Side-chain swaps in a minibinder against a Legionella N-acyltransferase

The target is an N-acyltransferase (NAT) from Legionella, with the sequence: MKLRLAEPKDSLAILHWRNDPHSRAMSRDQKHIDEVSHNLWFEKLLQNPKRLLLIGEMMDEAVGMVRFDQLINGTTWEVSIALAPQFRGQGLSKKLLEKSLNYFHSKYSEAVILAEIKQSNVPSRKLFESLGFQYVSTQGDILCFSYEEAYA

The starting design is an 84-residue minibinder: MPPLTPEERERLEAILRRLIAEMVAADIEYERAGKEGRRAFARRIARLYTRALEVAYRLNSGDGTEYSNEEIYRMFEAVRRRYQ

Computed backbone of the complex, before any changes:
């Protein structure tokens, strides 16, 4: 699997991934996203140094994305992951997330990364736990996990 | 969850303000610290932030909009700017 920065050409694929019924059911925000709102959001994301969006590729095909969003100063970030629907169930999420965490820490070695996951999203919970994320708190039906590279 | 009484809301808002102030203090120490100390302060900031999210969740009961993540960030920045 190759990892690259997102580019403007990825906009439509990412919109499809965000609007996929499975992804919406597992997300904190279940609203359908219209193309105009998505395009504005995506253009801002690519230009924002407080956002990092990575694309995983297999044989020149985009298989998924990992996004990091800065929350507080330069030290606390939130991570999210989505696969293209056709690549689910193949064990690619762990590899994609692991490579993305390594890339992120090469740039932000002192950062703490948070993941907010619906309690009902068991596959996501297991994924993040398998990479060393540790439970921190619950906010209603949302679990918060944390990760930092200093925890080996 | 039951609705907050006015007294409970006031207590939670005071806790949130204290957590914001503690995050700002830790951020100032983060910027002054050497490599080893920076990781410890980054961890402290993240823990304080997650506690602030819990308190905000309680304060937002029902619609979840008054103390959004964006508002917590604005509160942090407002306090931080006082220290230049």
């Amino acid at each position: 699997m190759k990892l690259r920065l997102a580019e403007p050409k990825d906009s439509l694929a990412i919109l499809h991934w965000r609007n996929d019924p499975h992804s919406r059911a597992m997300s904190r925000d279940q609203k359908h996203i219209d193309e105009v709102s998505h395009n504005l959001w995506f253009e801002k994301l690519l230009q924002n140094p407080k956002r990092l969006l990575l694309i995983g590729e297999m044989m020149d095909e985009a298989v998924g994305m990992v996004r990091f969003d800065q929350l507080i100063n330069g030290t606390t970030w939130e991570v999210s992951i989505a696969l293209a629907p056709q690549f689910r169930g193949q064990g690619l999420s762990k590899k994609l997330l692991e490579k993305s965490l390594n890339y992120f820490h090469s740039k932000y070695s002192e950062a703490v990364i948070l993941a907010e996951i619906k309690q009902s999203n068991v596959p996501s919970r297991k994924l993040f736990e398998s990479l060393g994320f540790q439970y921190v708190s619950t906010q209603g039906d949302i679990l918060c996990f944390s990760y930092e590279e200093a925890y080996a | 969850m039951p609705p907050l009484t006015p007294e409970e809301r006031e207590r939670l808002e005071a806790i949130l303000r204290r957590l914001i102030a503690e995050m700002v203090a830790a951020d100032i120490e983060y910027e002054r610290a050497g490599k080893e100390g920076r990781r410890a302060f980054a961890r402290r900031i993240a823990r304080l932030y997650t506690r602030a999210l819990e308190v905000a969740y309680r304060l937002n009961s029902g619609d979840g909009t008054e103390y959004s993540n964006e508002e917590i960030y604005r509160m942090f920045e407002a306090v931080r700017r006082r220290y230049q």

All structures and binding effects described here are model predictions, not experimental findings.

The first candidate carries L53K, on the binder's second helix, where leucine packs against the target's Q139. Computed binding goes up, and this becomes the working design. The lysine keeps the Q139 contact and adds a salt bridge to the target's E116, so the gain probably comes from giving that acidic strand residue a positive partner.

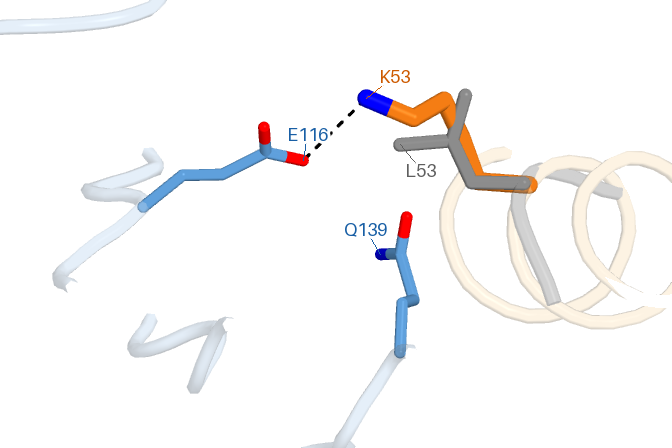
L53K beside the target's E116 and Q139, with the old side chain gray, the new one orange and target residues blue. Each close-up shows one of several predicted models, with close polar atoms joined by dashes; the text follows the consensus of the predictions, so the two can differ.

R43T/E54Y alters the same helix, where R43 forms a salt bridge with the target's E148 and E54 rests on its S137. The pair is predicted to impair binding severely. Threonine only grazes the target's V112 and E148, while the tyrosine lies against Q139. Loss of the charge pair is a plausible cause, although the two swaps cannot be separated.

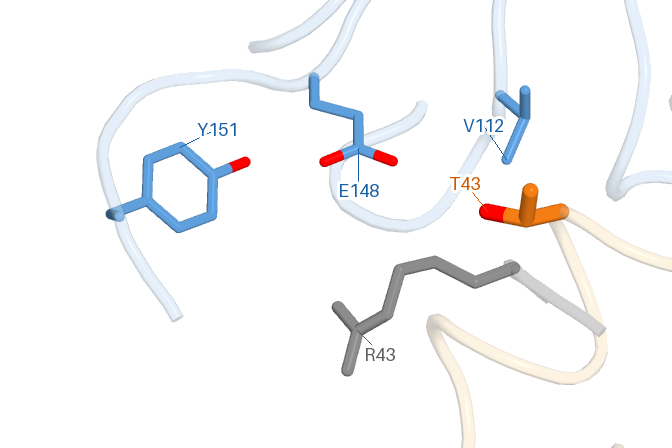
R43T with the target's V112, E148 and Y151.

R38K replaces a second-helix arginine that packs against the target's E110. Computed binding hardly moves, and the swap is not kept. Lysine lies against E110 too, suggesting that either long, positive side chain serves. The binder's Y30 loses its hydrogen bond to E110, and A42 its contact with the target's T75, at little apparent cost.

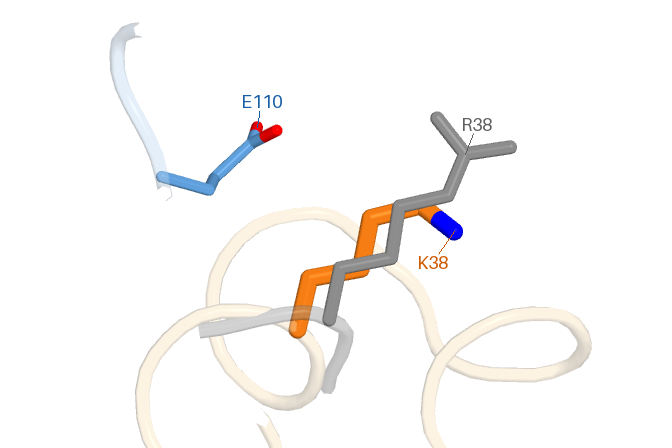
R38K next to the target's E110.

The next candidate, R38T/A42D, changes that arginine along with the alanine that sits against the target's T75. By the model, it is far less likely to bind. It has no reliable placement on the target, so its contacts cannot be read. Removing a positive charge and adding a negative one near the acidic E110 could be responsible, as could crowding at position 42.

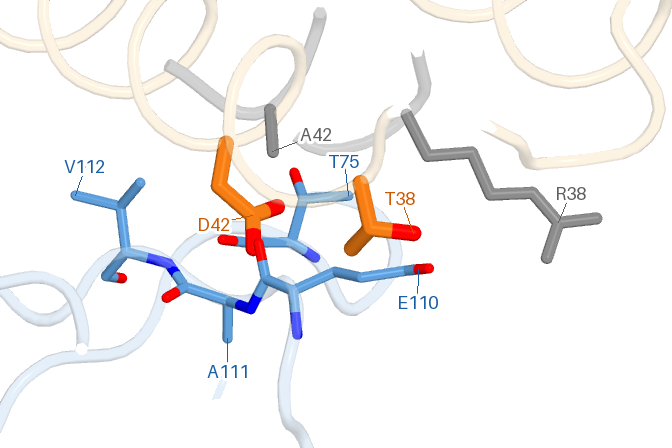
R38T/A42D laid onto the working design's pose, with the target's T75, E110, A111 and V112.

Y49V acts on the middle of the second helix, where tyrosine packs against the target's L71, I72 and L114. Computed binding falls sharply. Valine still touches I72 and L114 but misses L71, and several contacts elsewhere lapse, including that of the binder's K53 with Q139. A small branched side chain seems unable to cover this hydrophobic patch as the ring does.

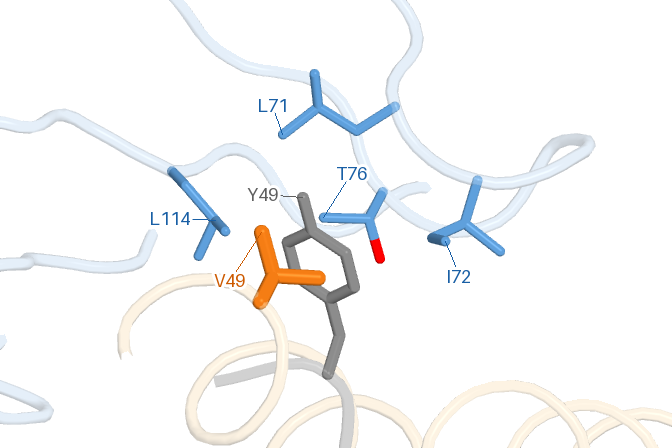
Y49V with the target's L71, I72, T76 and L114.

Farther along the helix, Y57E replaces a tyrosine lying on the target's Q139 and G140. The swap is predicted to impair binding greatly. Glutamate finds no lasting contact with the target. Glycine leaves the backbone exposed, which probably suits a flat ring much better than a flexible, charged side chain.

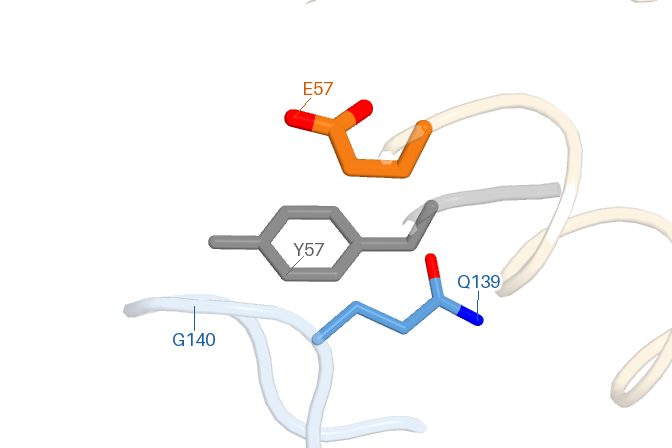
Y57E near the target's Q139 and G140.

In T50F, the residue exchanged is a second-helix threonine packed against the target's L114. The model makes this candidate much less likely to bind and cannot settle on a position for it. With no contacts to inspect, the reason is uncertain, but phenylalanine may be too large for a site pressed against the target's strands.

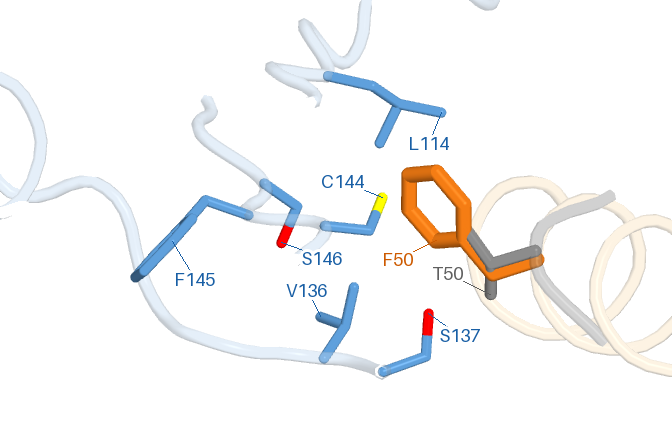
T50F laid onto the working design's pose, with the target's L114, V136, S137 and C144 to S146.

I45E changes a second-helix isoleucine that only brushes the target's I72, N73, T75 and T76. Computed binding drops steeply. The glutamate nevertheless packs against N73 and T75 and hydrogen bonds to T75, while the binder's D27 stops packing on N73. These contacts do not explain the size of the drop; one possibility is that stripping water from a charge here costs more than the hydrogen bond returns.

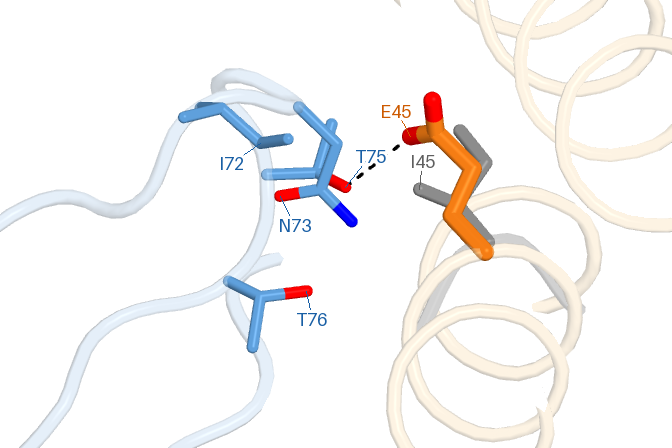
I45E with the target's I72, N73, T75 and T76.

D27Q/K35W/R38W/Y49T spans two helices. On the first, D27 hydrogen bonds to the target's N73; on the second, K35 grazes E110, R38 packs against it, and Y49 covers the hydrophobic patch. Together the swaps are predicted to impair binding. The binder shifts, with W38 spreading over the target's E110, A111, V112 and A150 and hydrogen bonding to the E148 backbone. Meanwhile Q27 loses N73, W35 has no steady partner, and T49 touches the target's T76 and L114 but neither L71 nor I72. The tryptophan's broad contact apparently fails to offset the other changes.

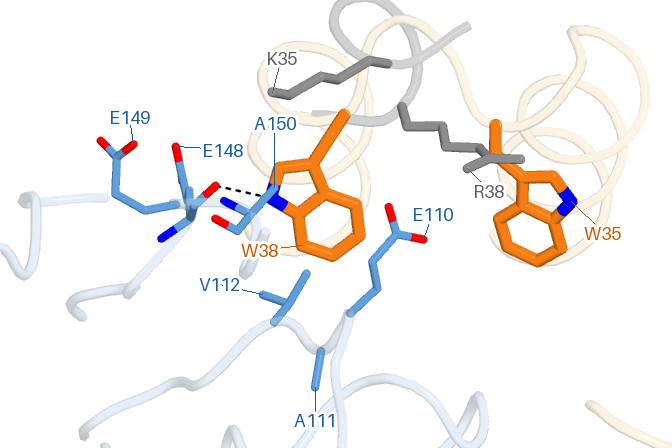
K35W and R38W, with the old binder laid onto the new pose, near the target's E110 to V112 and E148 to A150.

D27L/S68T/Y73E/F76M again replaces the partner of the target's N73, together with S68, a loop residue with no steady target contact, and two third-helix residues. Of these, Y73 skims the target's K50, L71 and I72, and F76 packs on its I72 and N73. Computed binding goes down. L27 and M76 both lie against the target's I72, E73 just reaches L71, and T68 stays clear. Leaving N73 without either partner may matter, though no swap is isolated.

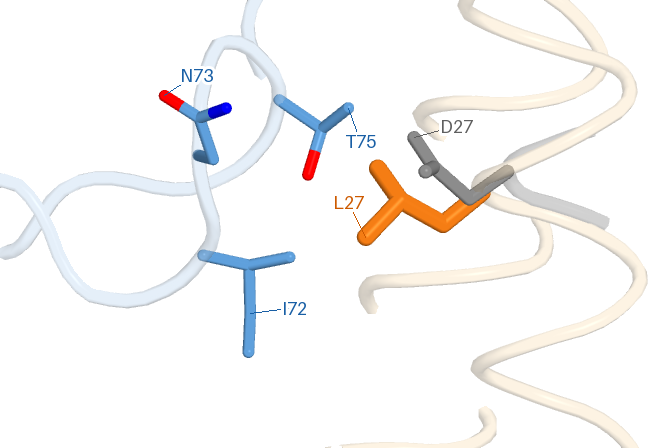
D27L with the target's I72, N73 and T75.

R39D/R43L exchanges two second-helix arginines, the first resting on the target's Y151 and the second paired with its E148. This candidate is far less likely to bind, by the model, and no dependable pose emerges. The nearby target surface carries E110, E148 and E149, so trading two positive charges for an acid and a hydrocarbon plausibly turns attraction into repulsion.

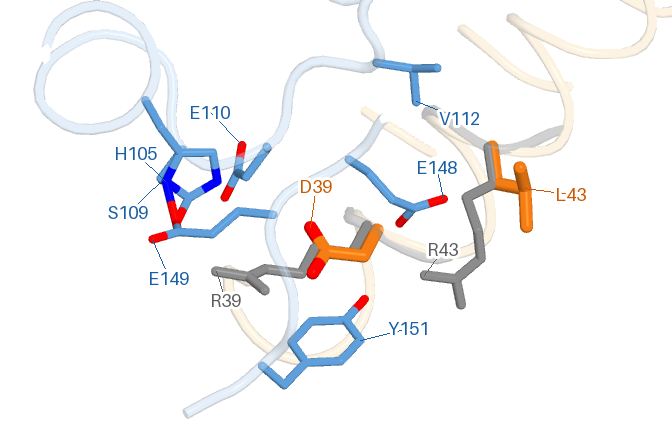
R39D/R43L laid onto the working design's pose, with target residues including E110, E148, E149 and Y151.

In D27E/I45M/A46I/Y49F, the old residues are the aspartate bonded to the target's N73, the isoleucine brushing that same loop, an alanine against V112 and the tyrosine on the hydrophobic patch. Computed binding goes down heavily. The model cannot place the binder with any assurance. Isoleucine may overfill the space that alanine occupies, but any of the four swaps could contribute.

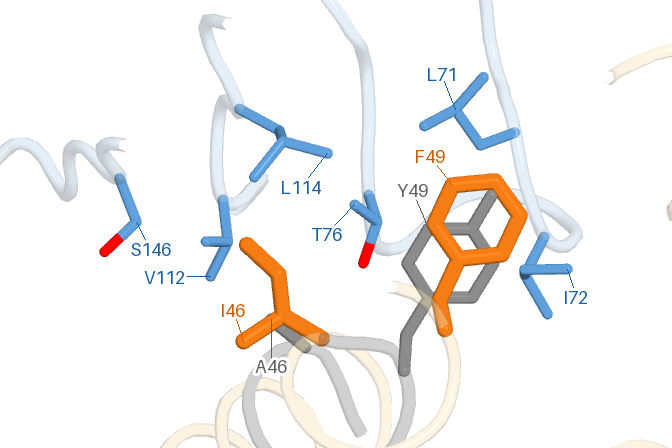
A46I and Y49F with the target's L71, I72, T76, V112, L114 and S146.

R39L changes only the arginine resting on the target's Y151. It is predicted to impair binding. Leucine packs against the target's E148 instead, and the binder's Y30 moves its hydrogen bond to the backbone of E110. As with R39D/R43L, the result suggests that this acidic region prefers a positive neighbor.

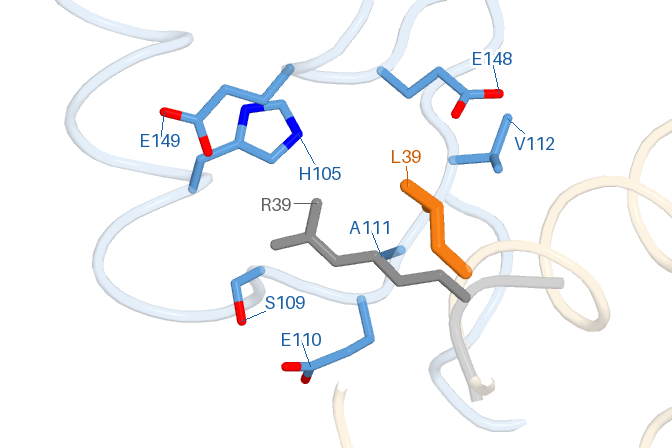
R39L with target residues including S109, E110, E148 and E149.

N69K/I72L changes two residues on the binder's third helix, neither in steady contact with the target. Computed binding rises, and both swaps join K53 in the working design. K69 forms salt bridges with the target's E78 and E116, despite lying near the like-charged R28, while the binder's L72 still makes no steady contact. The lysine is the likelier source of the gain, although it is not tested alone.

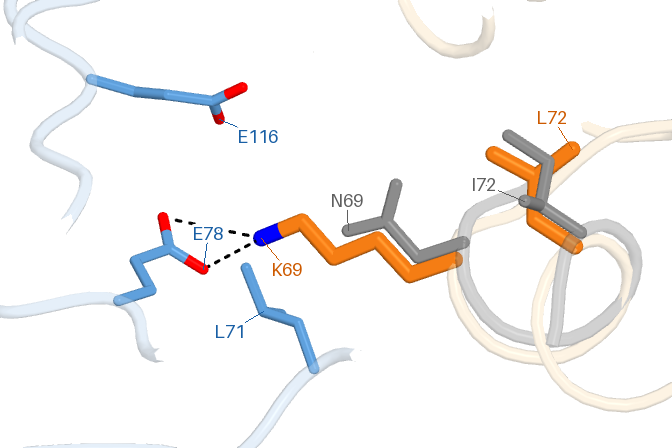
N69K/I72L with the target's L71, E78 and E116.

Y57F removes the hydroxyl from the ring that lies on the target's Q139 and G140. Predicted binding is essentially unchanged, and the working design keeps tyrosine. Phenylalanine makes the same contacts. Set beside Y57E, this points to the aromatic ring as the useful feature.

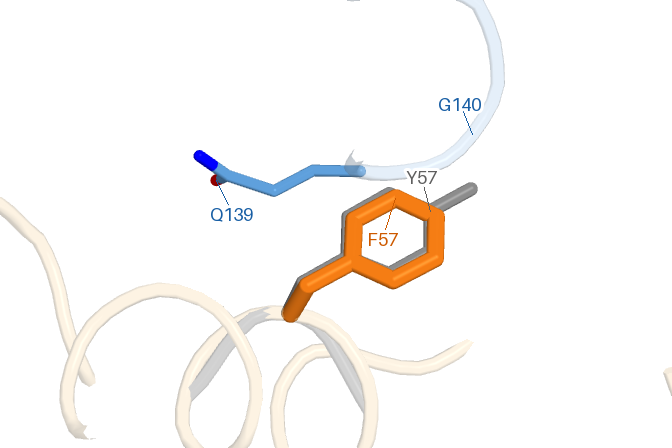
Y57F against the target's Q139 and G140.

D27N/G34E/K53L/F76Y replaces the aspartate bonded to the target's N73, a loop glycine with no steady target contact, the lysine paired with E116, and the phenylalanine against the target's I72. The candidate is more likely to bind, by the model, and becomes the working design. N27 keeps the hydrogen bond, Y76 packs on the target's I72 and N73, E34 has no steady partner, and the restored L53 only grazes E116 and Q139. With K69 now serving E116, a second lysine near the target's R28 may be unnecessary, but the gain cannot be assigned to any one swap.

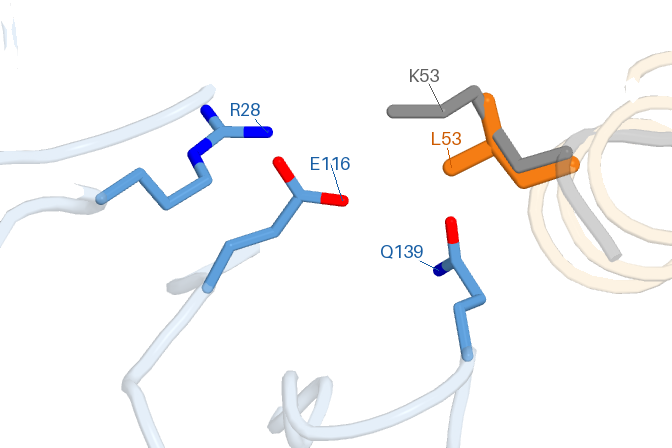
K53L with the target's R28, E116 and Q139.

R43E/L53N reverses the charge of the arginine paired with the target's E148 and replaces the leucine that skims E116 and Q139. Computed binding declines. The binder adopts a different pose, with E43 against the target's V136 and N53 hydrogen bonded to E116. Repulsion from E148 may drive the move, and the new bond does not appear to compensate.

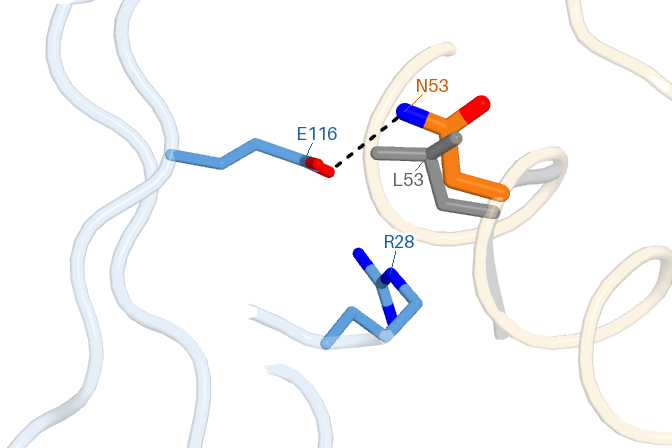
L53N, with the old binder laid onto the new pose, near the target's R28 and E116.

E29A/K35G trims a first-helix glutamate with no steady target contact and a lysine that only brushes the target's E110. The model sees no real difference in binding, and the swaps are not carried forward. Neither new residue holds a contact, consistent with both positions contributing little to the interface.

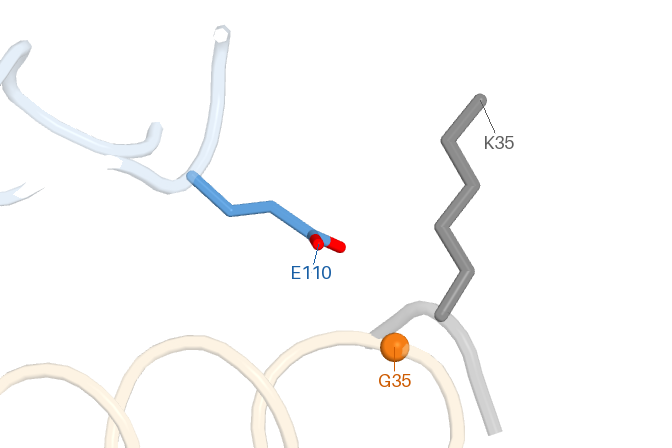
K35G near the target's E110.

The best design overall is the one produced by D27N/G34E/K53L/F76Y. It differs from the start by D27N/G34E/N69K/I72L/F76Y, position 53 having returned to leucine. It is predicted to be far more likely to bind than the starting design, and its interface is modelled with confidence.

Its sequence is: MPPLTPEERERLEAILRRLIAEMVAANIEYERAEKEGRRAFARRIARLYTRALEVAYRLNSGDGTEYSKEELYRMYEAVRRRYQ

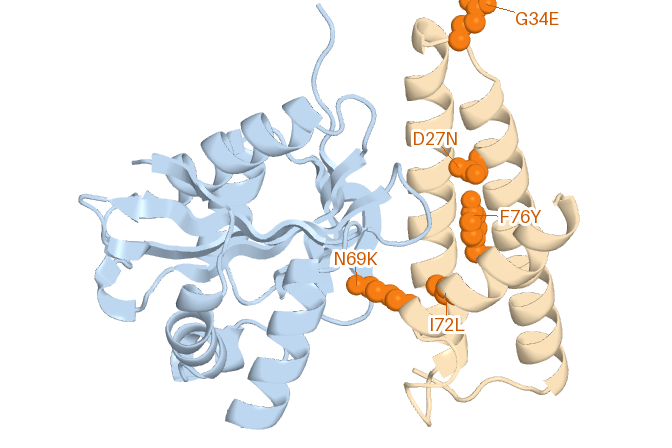
The final complex, with the target pale blue, the binder pale orange and side chains that differ from the start as orange spheres.

For this target, the predictions favor a binder whose second helix carries most of the interface. They favor a large aromatic residue at binder position 49, over the target's L71, I72 and L114, and tyrosine or phenylalanine at 57, over Q139 and G140. Compact residues appear to suit positions 42, 46 and 50, which face the target's T75, V112 and L114, though only 50 is tested alone. At 45, isoleucine is preferred to glutamate.

Around this core, the predictions favor positive charge facing the target's acids: arginine or lysine at binder position 38 and arginines at 39 and 43 for E110, E148 and E149, and a lysine within reach of E116, best supplied from 69, where it also meets E78. The target's I72 to T75 loop is held in the best design by a short hydrogen-bonding residue at 27 and by rings at 30, 73 and 76. The changes to avoid, by the model, are shrinking 49, adding bulk at 50, placing acids at 45 or 57, and stripping positive charge from the face that meets the target's glutamates. Added contacts alone do not ensure better predicted binding.